# Reading a nanobody interface against a heme-binding protein

The starting design is a 126-residue nanobody with no reliably predicted position on its target, a heme-binding protein from Pseudomonadota.

Target sequence: MSSHNDPVLDAPLPYGPTLLLEDAKRMMQAAERYAQNMKWPVSIVIADASGGILMAQKLDNTQHSSMEIATGKARTAVNFRRPTRMFQDGIRAGGEGLRFLAVPGVTPLEGGFPVVRNGQVVGGIGVSGVLSSQDAEVAQAGMAALT

Starting nanobody: EVQLVESGGGLVQPGGSLRLSCAASGRFFSLYDMAWYRQAPGKGRELVAGITSGGRTYYADSVKGRFTISRDNAKNTLYLQMNSLRPEDTAVYYCVANYGYGMIIYLQKEKFVDYWGQGTLVTVSS

A model of the two together, with the target as the first chain:
């Protein structure tokens, strides 16, 4: 069992050289194409290593809540250097995991990932609009464009 | 969805070597953190070695210096080179994966493993 120190403090990957806009364009194109092929209307947000937004797109017919949620997922993933699912699973487990509800800046919904290059966190991606597991697939398609 | 299929297990004498392979199907292999678990008869599963999507590696103390984990993203394949094998290495070896964490600690917890292979038996005996 972890100490009362938050498990998010365990050995996360270091930050590295941030994504640039050209990286974000390739990621966005891949994520958008994947969502279109699956017919999933989503918002897609790509953030740099500081959590600043590099690109954001809302696909047609996407529920209006999606942009704010996707932004939160991208920032959470960068700022905590973890997939947002970790916070979702922690809350689901209850107990000490419920403290994630009180941590500022956490969007605890699956669909956000730190973008990793050469073992370093260089940005984040967040997706929202359909089921959280489907949001995650779109985000993964975007990340795969950089590998 | 990811499917993981192990191969390369078998019978080997103490001091021998084996190389396990794990073929992964499905999308986004390069994003997964991956590992090898093993389970000896009558025992619980234990993490043997892990490798993140970024290439950071972990080894259990019992196998350090003898086992090497590696991955080939072009072939969607994870490997475990096992040298200087001992009878206590006898177990079913499982290929496992989870996505996007970049941290071995989440492979150490079975509840965070997203995908399990079927296992391949390694027997080390005289």
């Amino acid at each position: 069992m972890s100490s009362h120190n938050d498990p998010v403090l365990d050995a996360p990957l270091p930050y590295g050289p941030t994504l640039l806009l050209e990286d974000a364009k390739r990621m966005m194109q891949a994520a958008e194409r994947y969502a279109q092929n699956m017919k999933w209307p989503v918002s897609i947000v790509i953030a740099d290593a500081s959590g600043g937004i590099l690109m954001a797109q809302k696909l047609d017919n996407t529920q209006h809540s999606s942009m704010e949620i996707a932004t939160g997922k991208a920032r959470t993933a960068v700022n905590f250097r973890r997939p947002t699912r970790m916070f979702q699973d922690g809350i689901r487990a209850g107990g000490e995991g419920l403290r994630f509800l009180a941590v500022p800046g956490v969007t605890p919904l699956e669909g956000g990932f730190p973008v990793v290059r050469n073992g370093q966190v260089v940005g984040g991606i967040g997706v929202s609009g359909v089921l959280s597991s489907q949001d995650a697939e779109v985000a993964q398609a975007g990340m795969a464009a950089l590998t | 969805e990811v499917q993981l299929v192990e191969s390369g297990g078998g019978l080997v004498q103490p001091g021998g070597s084996l190389r396990l392979s794990c073929a992964a199907s499905g999308r986004f292999f390069s994003l997964y953190d991956m590992a090898w678990y093993r389970q000896a008869p009558g025992k619980g599963r234990e993490l043997v070695a892990g490798i993140t999507s970024g290439g950071r590696t972990y080894y259990a103390d019992s196998v350090k210096g003898r086992f090497t984990i590696s991955r080939d993203n072009a072939k969607n394949t994870l490997y475990l080179q096992m040298n200087s094998l001992r009878p206590e290495d006898t177990a079913v070896y499982y290929c496992v994966a989870n996505y996007g964490y970049g941290m071995i600690i989440y492979l150490q917890k079975e509840k965070f493993v997203d995908y399990w292979g079927q296992g391949t038996l390694v027997t080390v005996s005289s």

All structures and outcomes here are computed from models of the interface, not measured. Residues are numbered sequentially along each chain, without an antibody numbering scheme. Each trial mutates the best design so far, called the reference, in its binding loops (CDR1, CDR2 and CDR3).

## Trial 1: What does Y32E+I105P do?

Result: Computed binding goes down. CDR1 trades an aromatic ring for an acid, and CDR3 gains a backbone-restricting proline. Neither design docks convincingly, so contacts cannot explain the decline.

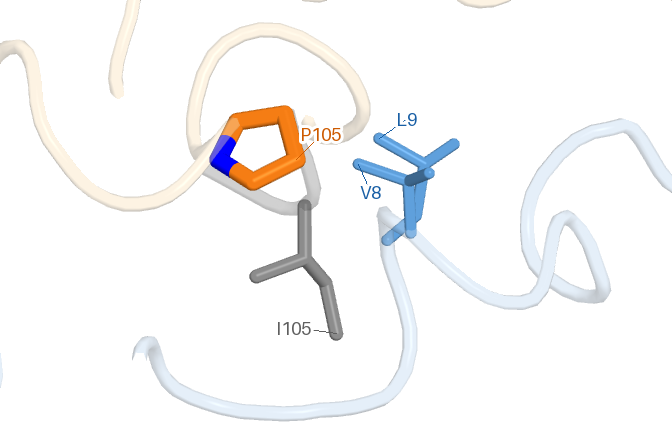
I105P near target Val8 and Leu9, with the old binder overlaid on the new pose (old side chain gray, new orange, target residues blue). Each close-up shows one of several predicted models, with close polar atoms joined by dashes; some don't hold up in repeat predictions, and the text doesn't count them.

## Trial 2: How does F28N fare?

Result: It is expected to hurt. A small polar amide replaces a hydrophobic ring in CDR1, but without a dependable pose the cause stays open.

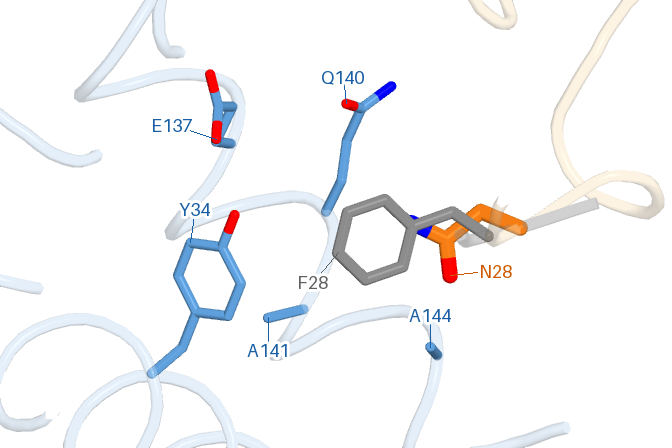
F28N beside target Tyr34, Gln140 and Ala141.

## Trial 3: What follows from S30Y+Y106P?

Result: The pair is predicted to be damaging. CDR1 gains a bulky ring while CDR3 loses one to proline. Placement remains uncertain, and neither mutation can be singled out.

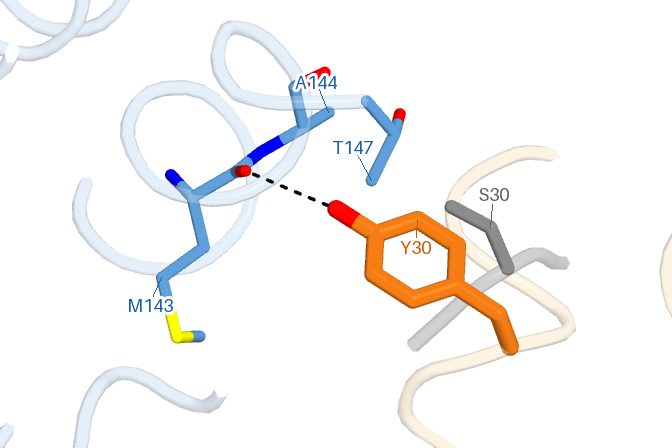
S30Y near target Met143, Ala144 and Thr147.

## Trial 4: What is the effect of Y99E+F112L?

Result: Computed binding falls, leaving the starting design as the reference. Two CDR3 aromatics become an acid and a smaller hydrophobe, again with no trustworthy contacts to interpret.

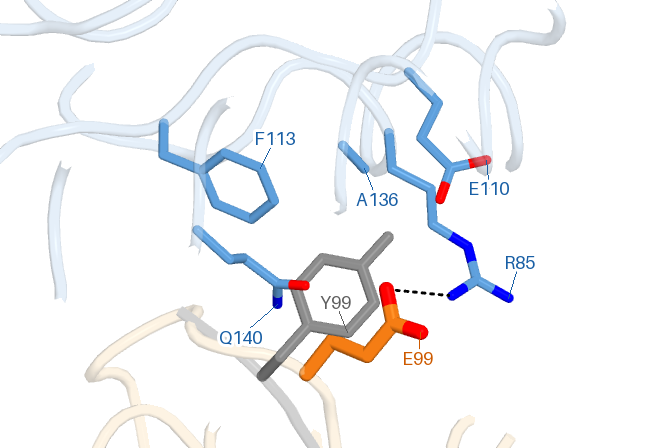
Y99E among target Arg85, Glu110 and Phe113.

## Trial 5: What happens with D114N?

Result: Computed binding goes up, and D114N enters the reference. The nanobody now has a credible pose, with CDR3 Asn114 resting against target Arg85 and hydrogen bonding to target Asp89. An aspartate here would probably repel Asp89, whereas the similarly sized amide is neutral and can donate a hydrogen bond.

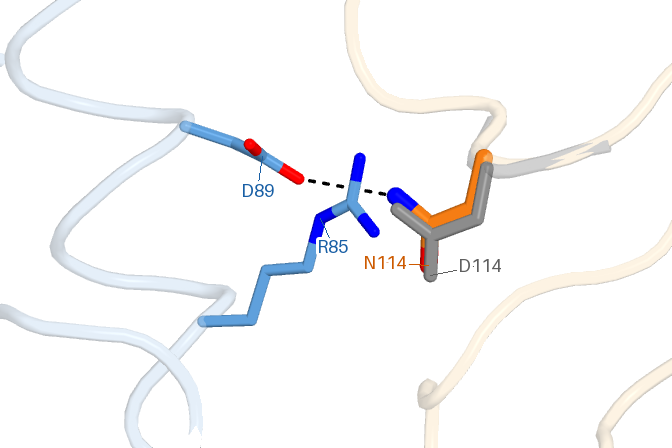
D114N beside target Arg85 and Asp89, with the old binder overlaid on the new pose.

## Trial 6: How does F28G compare?

Result: It is predicted to be severely damaging. In the reference, CDR1 Phe28 lies against the target's helical residues Tyr34, Glu137, Gln140 and Ala141. Glycine has no side chain to cover that surface, and the pose becomes uncertain. Together with F28N, this suggests that the ring is an anchor.

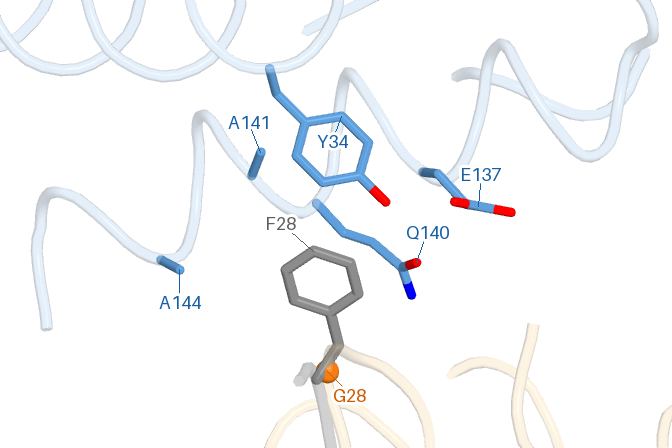
F28G overlaid on the earlier pose, near target Tyr34, Glu137, Gln140 and Ala141.

## Trial 7: What does R56L change?

Result: Computed binding drops. Arg56 in CDR2 has no consistent target partner, yet with leucine the nanobody loses its well-defined placement. Direct contacts do not account for this.

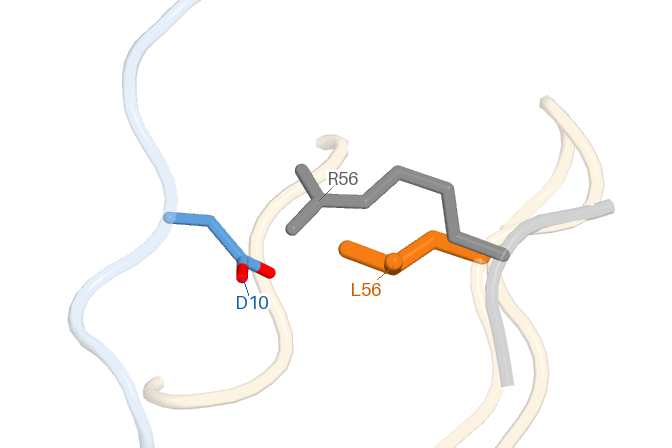
R56L overlaid on the earlier pose, near target Asp10.

## Trial 8: How does Y99Q+I105R fare?

Result: Computed binding rises sharply, and both CDR3 mutations are carried forward. Binder Tyr99 contacts target Pro83, Arg85, Glu110, Phe113 and Ala136. The slimmer Gln99 retains the Arg85 and Phe113 contacts and, like tyrosine, hydrogen bonds to Glu110.

Binder Ile105 only grazes target Leu9 and Asp10, while Arg105 settles against Asp10 with a backbone hydrogen bond, despite the like charge of target Arg82 nearby. Either mutation, or both, could supply the gain.

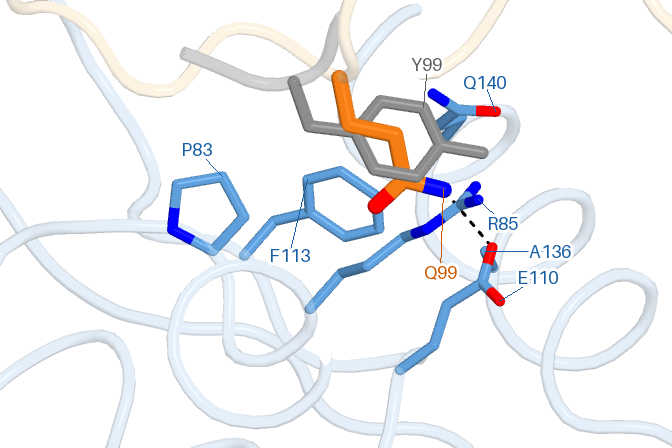
Y99Q among target Pro83, Arg85, Glu110 and Phe113.

## Trial 9: What is the effect of Y58N?

Result: It is predicted to be tolerated, and the reference stays unchanged. CDR2 Tyr58 merely brushes target Asn5, and asparagine finds no lasting partner. Binder Tyr101 also loses contact with target Met86, apparently at little cost.

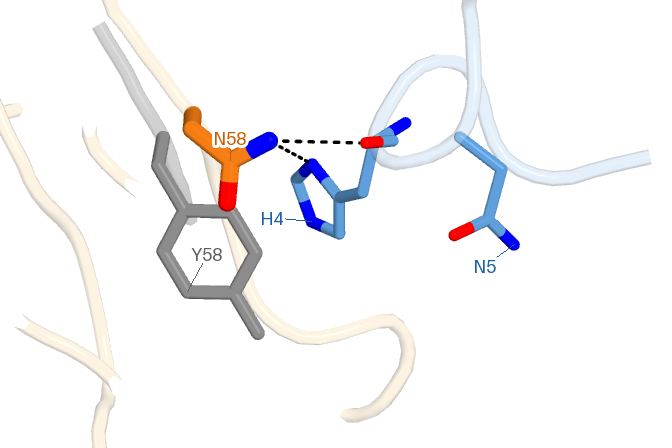
Y58N near target His4 and Asn5.

## Trial 10: What does Q99N do?

Result: This mutation is expected to hurt. One methylene shorter, binder Asn99 still touches target Phe113 but loses the Arg85 contact and the Glu110 hydrogen bond, suggesting that reach matters. Meanwhile, binder Tyr101 exchanges target Met86 for Pro114 and Val116.

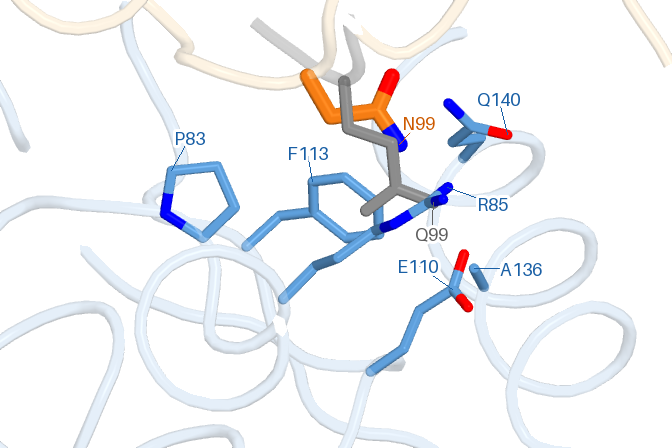
Q99N among target Arg85, Glu110 and Phe113.

## Trial 11: What about Q99D?

Result: Computed binding goes down. Binder Asp99 forms a salt bridge with target Arg85, but gives up glutamine's Phe113 contact and Glu110 hydrogen bond. Its negative charge also sits near Glu110, so repulsion and lost contacts plausibly outweigh the new ion pair.

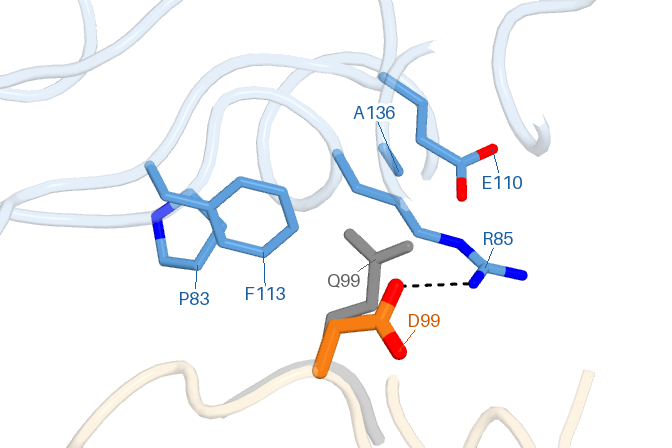
Q99D beside target Arg85, Glu110 and Phe113.

## Trial 12: How does I104P compare?

Result: Computed binding is essentially unchanged, and the reference keeps Ile104. This CDR3 residue makes a backbone hydrogen bond to target Asp10. Proline loses that bond but leans on target Leu9, which may compensate.

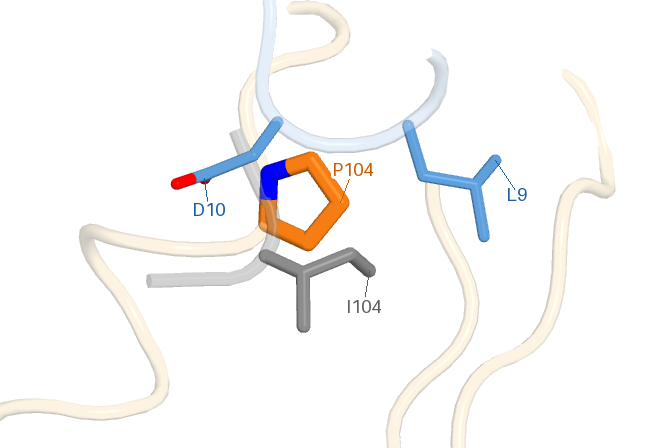
I104P beside target Leu9 and Asp10.

## Trial 13: What happens with Y101V?

Result: The mutation is predicted to be advantageous and joins the reference. CDR3 Tyr101 touches target Pro83 and Met86 and hydrogen bonds to Asp89. Val101 instead meets Pro114 and Val116, nonpolar target strand residues suited to a compact hydrophobe.

The pose shifts too. Binder Tyr58 reaches target Leu9, binder Tyr106 meets target Arg82, and binder Met103 moves from target Ala11 to Leu13. The benefit may reflect this whole rearrangement.

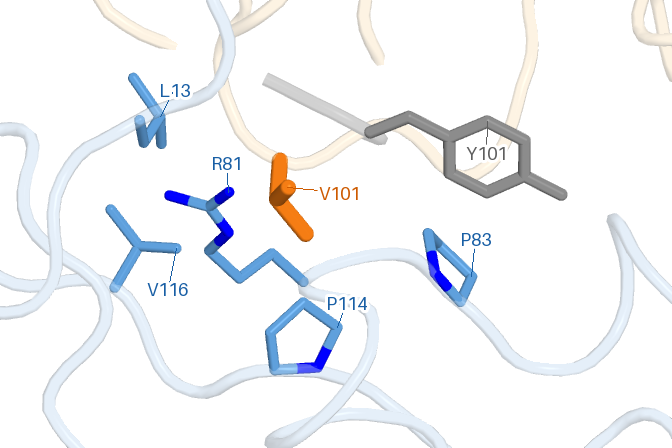
Y101V near target Pro83, Pro114 and Val116, with the old binder overlaid on the new pose.

## Trial 14: What follows from Q108G+F112Q?

Result: The pair is expected to hurt badly. In CDR3, glycine removes the contact of Gln108 with target Leu9. Binder Phe112 lies against Met86 and Asp89 on a target helix, whereas Gln112 only skims Asp89. Lost packing is the likely cause, though each mutation's share is unknown.

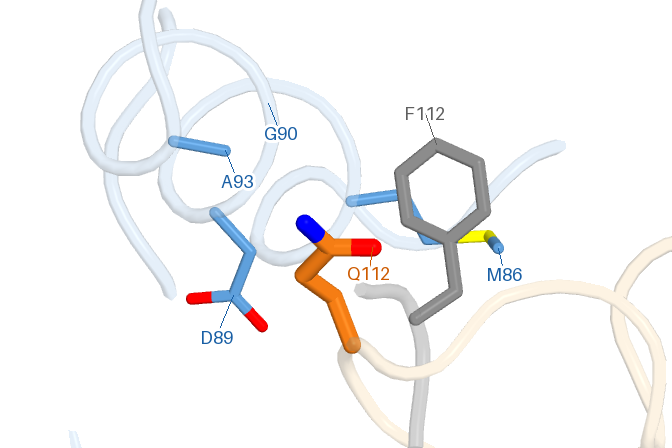
F112Q near target Met86, Asp89, Gly90 and Ala93.

## Trial 15: What does I104H change?

Result: Computed binding declines. Binder His104 keeps isoleucine's contact with target Leu9 but loses the backbone hydrogen bond to Asp10. Since proline loses that bond harmlessly in an earlier reference, the accompanying shift in pose may matter more. Binder Gln99 leaves target Pro83 and Arg85, and binder Val101 leaves target Pro114, although binder Met103 gains target Arg82 and Pro83.

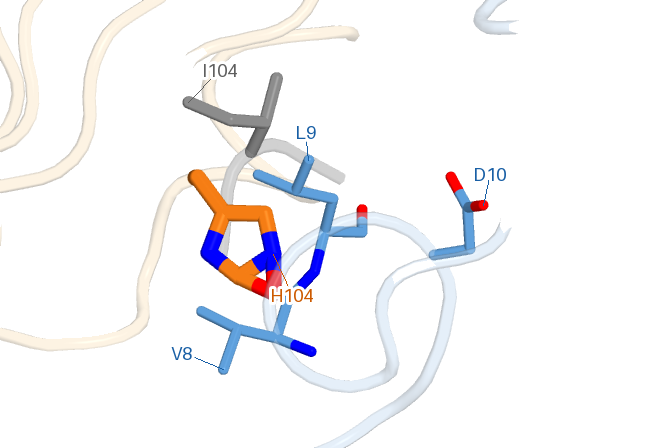
I104H beside target Val8, Leu9 and Asp10.

## Trial 16: How does Q99K fare?

Result: It is predicted to be highly damaging. Binder Lys99 touches target Phe113 and Gln140, abandoning Pro83, Arg85 and the Glu110 hydrogen bond. A longer, positive side chain may fit poorly beside Arg85. Hydrogen bonds from binder Tyr32 to target Gln140 and binder Asn114 to target Asp89 also disappear, while binder Leu31 gains target Ala144.

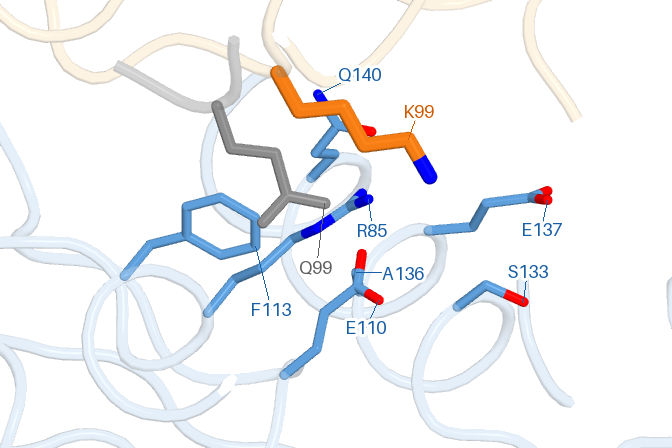
Q99K among target Arg85, Glu110, Phe113 and Gln140.

## The resulting design

The best design carries Y99Q+Y101V+I105R+D114N, all in CDR3. Its interface is confidently modelled, and its computed binding is far above that of the starting nanobody.

Final sequence: EVQLVESGGGLVQPGGSLRLSCAASGRFFSLYDMAWYRQAPGKGRELVAGITSGGRTYYADSVKGRFTISRDNAKNTLYLQMNSLRPEDTAVYYCVANQGVGMIRYLQKEKFVNYWGQGTLVTVSS

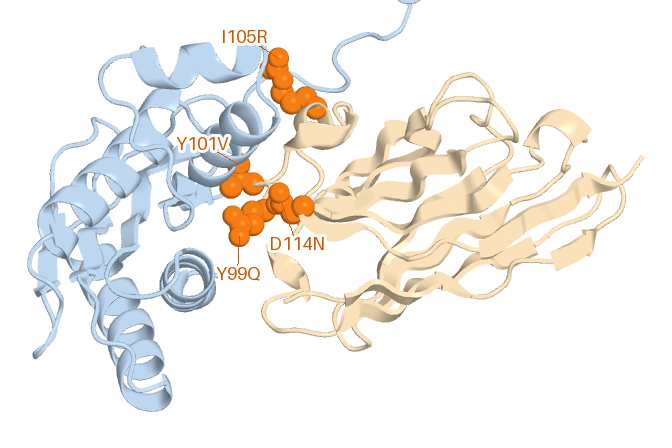
The final complex, with the target pale blue, the binder pale orange and the mutated side chains as orange spheres.

## What this target wants from a binder

The predictions favor neutral hydrogen bonding groups where the target mixes positive and negative charges. Binder Gln99 suits target Arg85 and Glu110, and binder Asn114 suits target Arg85 and Asp89.

They also favor hydrophobic side chains matched to each patch: aromatic Phe28 against target Tyr34 and Ala141, compact Val101 against target Pro114 and Val116, and probably aromatic Phe112 against target Met86. Binder Ile104, Arg105 and Gln108 hold the target loop around Leu9 and Asp10 through packing and backbone hydrogen bonds. The evidence for positions 105, 108 and 112 comes only from paired mutations.

In the binder, the models argue against shortening or charging residue 99, restoring the acid at 114, removing the ring at 28, placing histidine at 104, or trimming 108 and 112 together. They also prefer arginine to leucine at 56, so a residue without an evident target partner is not necessarily free to change.